Reading a nanobody interface, mutation by mutation

The site chosen on this target poses a mixed chemical problem. Much of it is greasy: helix and loop residues offer methionine, leucine, valine, proline and phenylalanine side chains, with glycines between them. Around that patch sit polar and charged groups, including glutamine, arginine and glutamate. A binder has to bury oily side chains in the first region while satisfying the second. The target is a heme-binding protein from Rhodobacterales, possibly one domain of it, and the binder is a nanobody. All structures and binding verdicts here were computed from modelled interfaces; nothing was measured.

Target sequence: MQFEIAKALGEAALSQADQHQLPPLAIVILDAGGLIKFAATQDGAGSLRHPIALAKANAAIGMGMSTRQLYALFEQGVLPDRFATSISTVSTQGFAPQPGGELTRKAGVTLGSIGISGASSDQDEAVAIESLRNLGLAS
Starting nanobody sequence: EVQLVESGGGLVQPGGSLRLSCAASGGTSDINAMGWFRQAPGKEREFVAAIFWRVGYRAYADSVKGRFTISADNSKNTAYLQMNSLKPEDTAVYYCAKFNSRELFDWGQGTLVTVSS

A model of the two together, with the target as the first chain:
Amino acid sequence: MQFEIAKALGEAALSQADQHQLPPLAIVILDAGGLIKFAATQDGAGSLRHPIALAKANAAIGMGMSTRQLYALFEQGVLPDRFATSISTVSTQGFAPQPGGELTRKAGVTLGSIGISGASSDQDEAVAIESLRNLGLAS
Amino acid sequence: EVQLVESGGGLVQPGGSLRLSCAASGGTSDINAMGWFRQAPGKEREFVAAIFWRVGYRAYADSVKGRFTISADNSKNTAYLQMNSLKPEDTAVYYCAKFNSRELFDWGQGTLVTVSS
């Protein structure tokens, strides 16, 4: 993931939040190796929004799937709760299997991930998906 | 996009063994998370087994632990389900599933396993 792509994606997500009058968001964008390429926290966001956004982005790139899909695996009993607990104990970037973490993909290649926290998980996800779509990073 | 083709189903006596295969083709992703679900007549589809080799983890339903083993060969884009000590209650259509970034699951067409005397 090039920095300029991560910057553009992060700014698109901030614009989506303003257009929809969402609560203050935190946004984290990781490259394919899990390194932070962009992070932003809107004024008034609580102290846990950045860590949760990072943990969503980390869960997505680490598992190779959206955190919506990951959430469904826990709901269906495919993954036990101890799986998430074990990762959370050893990962310095956390692990949040809740909607709002998405892979960034271009021409079938995974470039990294985006994580969003601050609104409902459904709203966090909608911002991520729409921002990816607007930049041609959804596939 | 991704196509999943199951094979290896059939009729077997109780206590017997079968090995199911699921070959993935199409799409652009590596096989990093695949699983098996099953559906008996008049019942809901239930989880059987999954493999997450990106993190080195295998999950099994309690009803099959110790009898079924999931594995994969990434060079062939194929997942396998070794089913040992089969029981009549294992009779079902077995579906391969791929866990994908865009849909909850991509599904195969299913392969019938019948365990009967």

Residues are numbered sequentially along each chain, not by an antibody scheme. In the starting model, the binder's F52, V55 and Y57, all in CDR2, covered the target's M63, M65, L73, V78, L79 and F83. From CDR3, F99 and F105 packed against the target's L73, while the backbones of N100, E103 and L104 hydrogen-bonded to its Q69. Framework residue F47 touched V78. Each mutant below was compared with the reference, meaning the best design so far. Each paragraph names the mutations first, so pause there and guess.

1. The first mutant carried Y57->N in CDR2. Its predicted affinity was far lower, and the starting design stayed the reference. Y57 had packed on the target's L79 and F83, whereas N57 could not be placed with confidence. A likely reason is that asparagine, small and polar, cannot replace an aromatic ring against two greasy side chains.

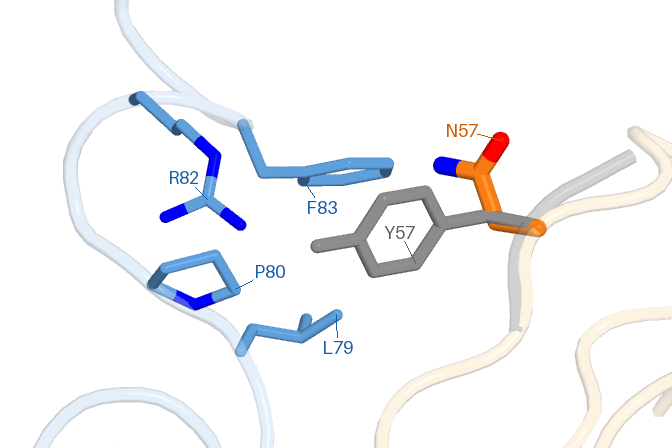
Y57->N near the target's L79, P80, R82 and F83, with the old side chain gray, the new one orange and the target blue, laid onto the earlier design's pose. The close-ups each come from a single predicted structure, whose polar contacts are dashed; the text counts only contacts that most of the models share.

2. The next mutant combined R54->T + A59->W, both in CDR2. It scored below the reference, which was kept. R54 had only grazed the target's I61, G62, M63 and G64, and A59 had lightly touched V78. Neither replacement settled into a confident position. Tryptophan is far bulkier than alanine and may have been hard to fit, but the pair was not tested apart, so the loss cannot be assigned to either mutation.

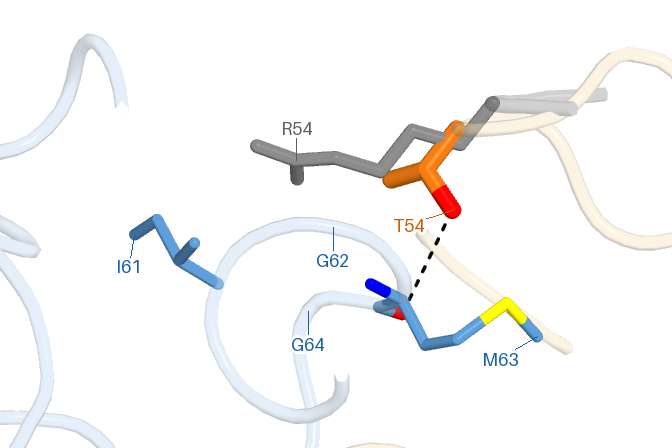
R54->T near the target's I61, G62, M63 and G64.

3. Two CDR3 positions changed together: R102->S + L104->I. The mutant ranked level with the reference, which was retained. R102 had made only slight contact with the target's A138, and S102 made no lasting contact. I104 kept both the backbone hydrogen bond to Q69 and the packing on Q69 and A72. Leucine and isoleucine are similar in size and greasiness, which probably explains why that contact survived.

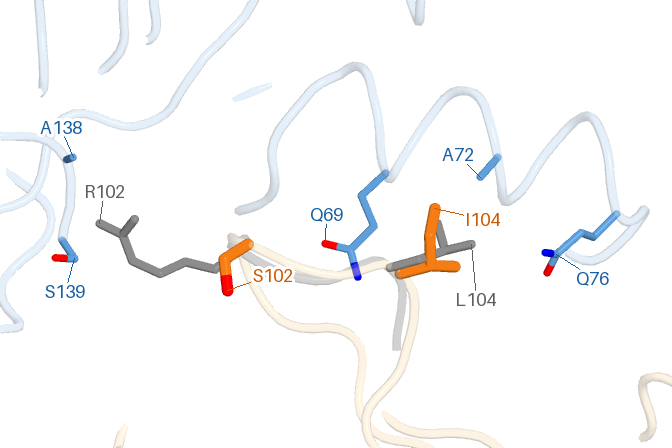
R102->S + L104->I near the target's Q69, A72, Q76, A138 and S139.

4. This mutant paired N32->V in CDR1 with R54->K in CDR2. It brought a predicted gain and became the new reference. N32 had brushed the target's M63 and G64; V32 packed on G64. R54's loose contacts gave way to firmer packing by K54 on G62, M63 and G64. Valine may suit this spot because it puts no polar amide against a largely nonpolar surface. The two mutations arrived together, so neither earns the credit alone.

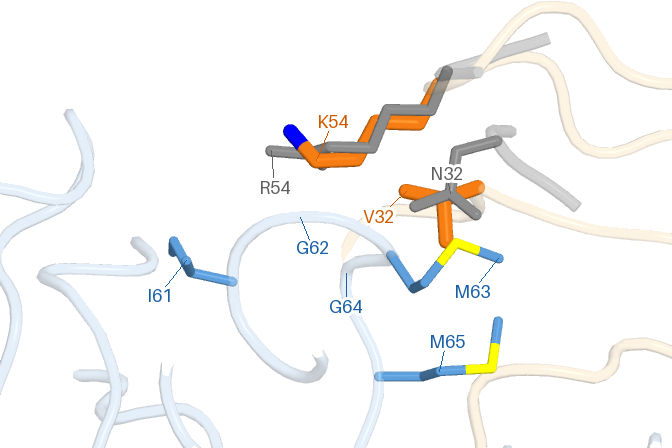
N32->V + R54->K near the target's I61, G62, M63, G64 and M65.

5. Starting from that reference, V32->R + Y57->W were introduced. The predicted loss was large, and the reference did not change. The packing of V32 on the target's G64 and of Y57 on L79 and F83 was gone, with neither new side chain confidently placed. Arginine brings charge to a spot where a small greasy residue had packed, a plausible source of trouble. Tryptophan is aromatic but larger than tyrosine, and its share of the loss is unknown.

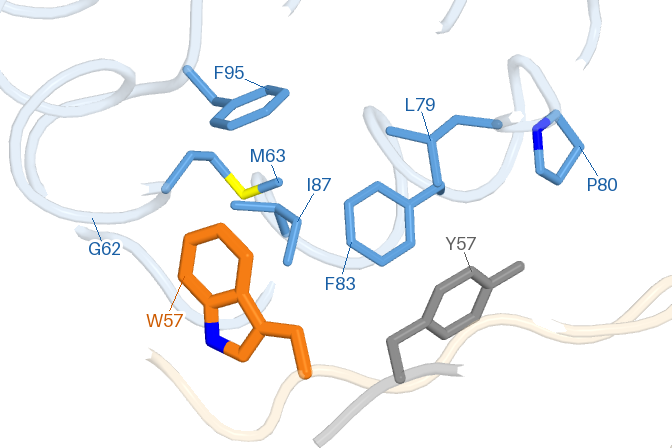
Y57->W near the target's G62, M63, L79, P80, F83, I87 and F95.

6. Here Y57->G was joined by L104->T. Predicted affinity was again far lower, and the reference stood. Y57's packing on the target's L79 and F83 disappeared, as did L104's packing on A72 and its backbone hydrogen bond to Q69. Glycine has no side chain with which to cover a greasy surface, which fits the result at position 57, although the threonine may have contributed too.

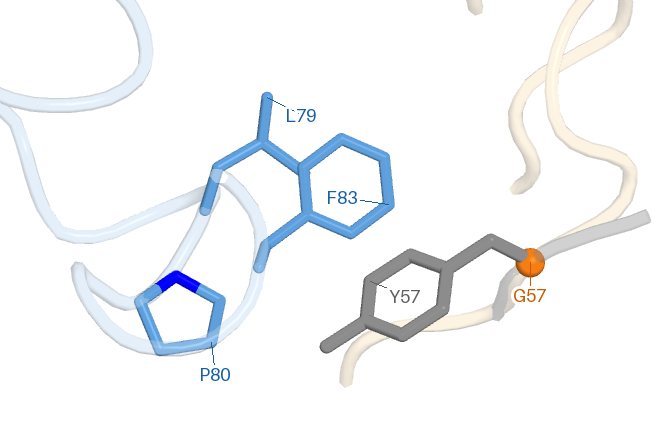
Y57->G near the target's L79, P80 and F83, laid onto the earlier design's pose.

7. A single CDR3 mutation followed: L104->V. The mutant ranked lower, so the reference was kept. V104 only grazed the target's Q69, losing the backbone hydrogen bond there and the packing on A72. Elsewhere, F52 no longer packed on M63, though S101 gained a backbone-to-backbone hydrogen bond with S66. Valine is shorter than leucine and probably reached the target less well.

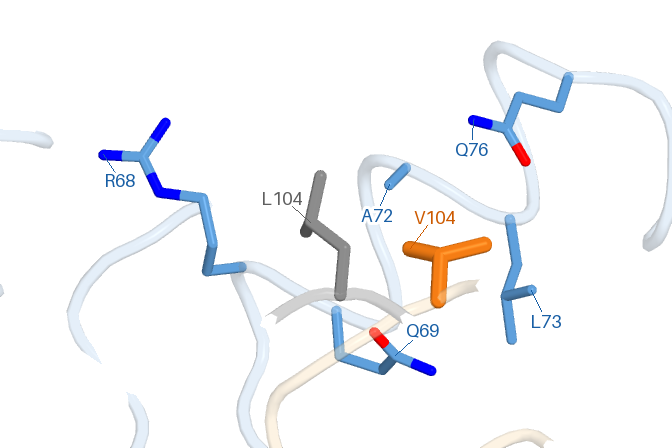
L104->V near the target's R68, Q69, A72, L73 and Q76.

8. Next came K54->P in CDR2. It made no clear difference to the predicted affinity, and the reference remained. P54 packed on the target's M63 but gave up K54's contacts with G62 and G64. In partial exchange, V55 packed on F83 and the backbone of N100 hydrogen-bonded to Q69. These gains may have offset the narrower contact, suggesting that lysine's charge was not essential here.

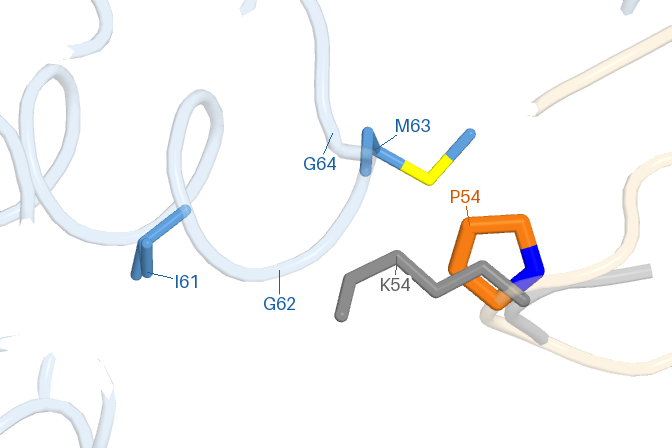
K54->P near the target's I61, G62, M63 and G64.

9. The CDR3 mutation F105->Y was tested by itself. It scored above the reference and replaced it. F105 had packed on the target's Q69, L73 and Q76; Y105 kept the packing on L73 and Q76 and added a hydrogen bond to Q76. Tyrosine probably suits this mixed spot because it keeps the aromatic ring and adds a polar hydroxyl.

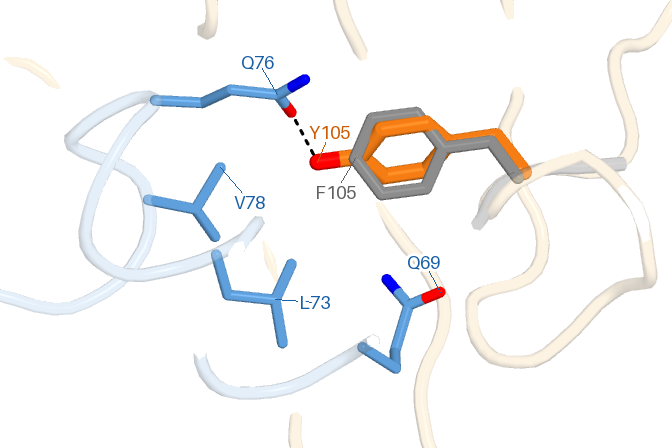
F105->Y near the target's Q69, L73, Q76 and V78.

10. Two CDR2 residues were altered in this mutant, F52->I + K54->F. It fell far below the reference in predicted affinity and was set aside. F52 had packed on five target residues, M63, M65, L73, V78 and L79, while K54 had covered G62, M63 and G64. Neither I52 nor F54 was placed with confidence. Isoleucine is smaller than phenylalanine and lacks its flat ring, so it may have been unable to fill the same space, but the separate effects are unresolved.

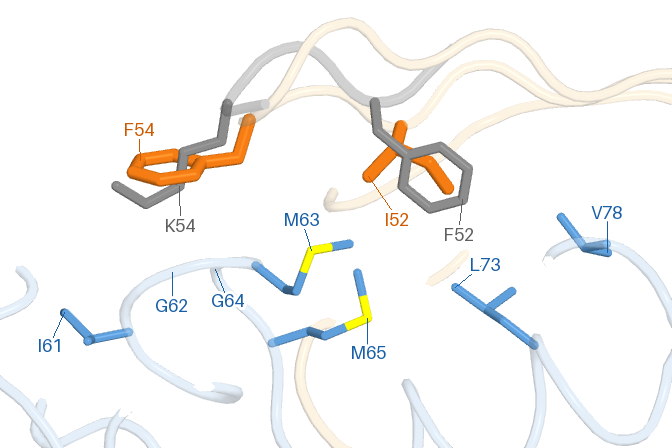
F52->I + K54->F near the target's I61, G62, M63, G64, M65, L73 and V78.

11. F54 appeared again in V32->Q + K54->F. The predicted loss was large, leaving the reference in place. Q32 made only light contact with the target's M63 and G64, where V32 had packed on G64, and F54 lightly touched G62 and M63 in place of K54's closer packing. Glutamine's polar end is a poor match for a nonpolar spot, one likely factor; the bulk of F54 may be another.

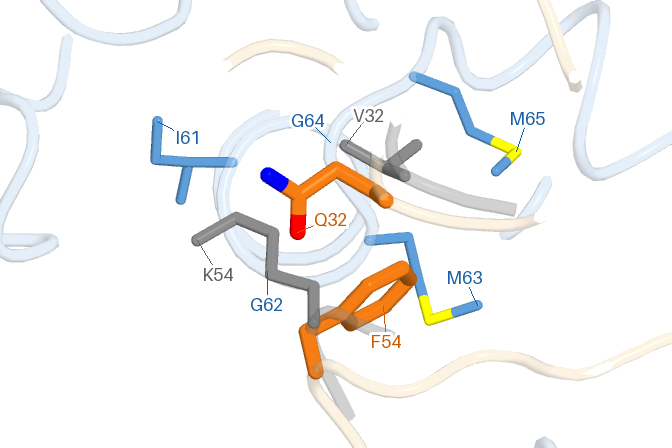
V32->Q + K54->F near the target's I61, G62, M63, G64 and M65.

12. CDR2 and CDR3 changed together in K54->L + S101->T. This mutant ranked higher and became the reference. L54 held the target's I61, G62, M63 and G64 more loosely than K54 had. T101, by contrast, packed on L103 and made backbone hydrogen bonds with S66, where S101 had only grazed Q69. V55 also packed on F83, and N100's backbone bonded to Q69, while L104 lost its packing on Q69. The added contacts around T101 plausibly outweighed the looser grip at 54, but the pair was never separated.

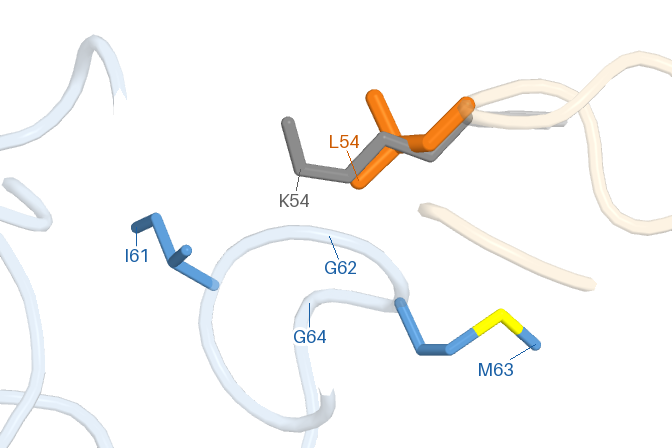
K54->L near the target's I61, G62, M63 and G64.

13. F99->Y, in CDR3, was the only mutation in this mutant. Its predicted affinity was far lower, and the reference held. F99 had packed on the target's L73 and V78; Y99 only skimmed Q69. T101 lost a backbone hydrogen bond to S66 and L104 lost its own to Q69, though T101 now packed on R105. The likely reason is that the added hydroxyl was unwelcome between two greasy side chains.

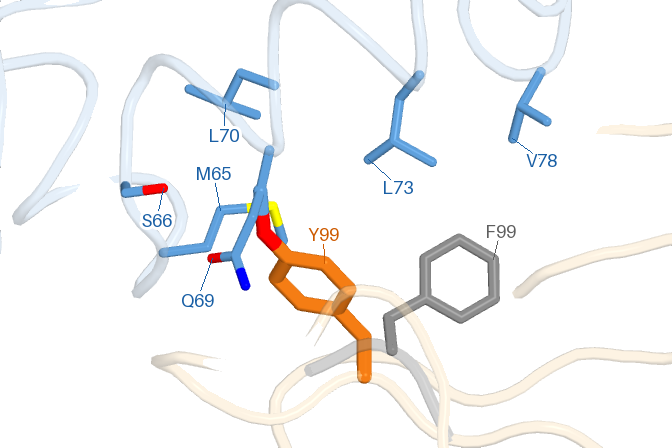
F99->Y near the target's M65, S66, Q69, L70, L73 and V78.

14. This mutant joined A33->G in CDR1 to R58->L in CDR2. It scored below the reference, which was kept. A33 had lightly touched the target's M65, and G33 made no lasting contact; position 58 had none before or after. F99 lost its packing on V78 and T101 a backbone hydrogen bond to S66, while framework F37 gained contact with V78. Glycine's extra flexibility may have disturbed the neighboring loops, but the pair leaves this open.

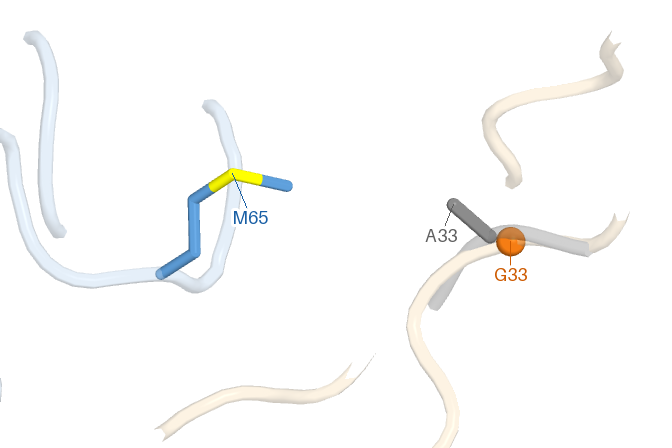
A33->G near the target's M65.

15. The single CDR3 mutation E103->R reversed a charge. The mutant ranked lower, and the reference was unchanged. E103 had only grazed the target's Q69, whereas R103 formed a backbone hydrogen bond to it, and L104 packed on Q69 and A72. The binder's R102 also moved away from the like-charged R68. These shifts look favorable, so the contacts do not explain the predicted loss.

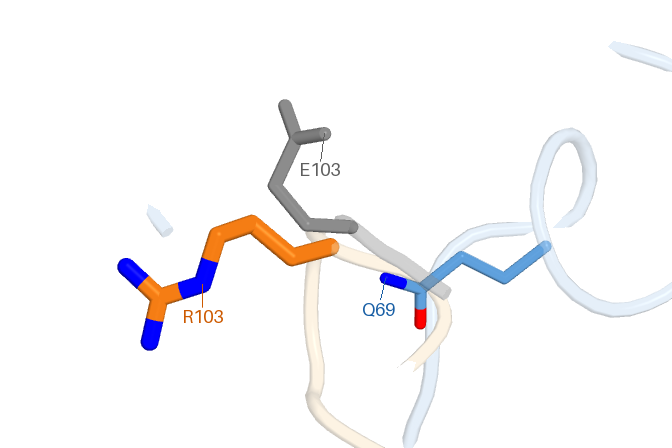
E103->R near the target's Q69.

The best design overall was the mutant from paragraph 12. Relative to the start it carries N32->V + R54->L + S101->T + F105->Y, and its predicted affinity is far higher.

Final nanobody sequence: EVQLVESGGGLVQPGGSLRLSCAASGGTSDIVAMGWFRQAPGKEREFVAAIFWLVGYRAYADSVKGRFTISADNSKNTAYLQMNSLKPEDTAVYYCAKFNTRELYDWGQGTLVTVSS

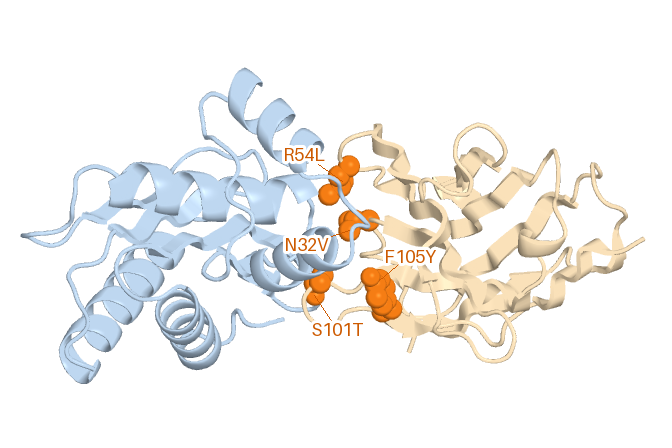
The whole final complex, target pale blue and binder pale orange, with the side chains that differ from the start shown as orange spheres.

What this target wants from a binder

The predictions favor large aromatic side chains over the greasy patch. At 57, tyrosine sits against the target's L79, P80 and F83; asparagine alone failed badly in the model, and glycine and tryptophan did so alongside other mutations. At 99, phenylalanine suits L73 and V78, and even one added hydroxyl was costly. F52 covers the broadest area, though its only replacement was tested with a second mutation.

One edge of the patch favors a ring with a polar tip: Y105 packs on L73 and Q76 and hydrogen-bonds to Q76. The same change from phenylalanine to tyrosine helped at 105 and hurt at 99, so the surroundings matter more than the residue type.

At 104, leucine was preferred to valine, while isoleucine appeared tolerable beside a second change. At 32, small, greasy valine looks suitable and charged or polar replacements look risky, though every test there was paired. Position 54 is more forgiving: lysine, proline and leucine all appeared in designs that held level or gained, but both mutants with phenylalanine fell sharply.

Around the rim, T101 meets S66 and L103, again with shared credit. The final model also shows salt bridges from the binder's D30 to the target's R105, and from the binder's R102 to the target's E102 and E125. Keeping those charges seems sensible, as does leaving E103 alone, though the reason there is unclear. Above all, avoid shrinking the aromatic residues or placing polar groups where only greasy neighbors await.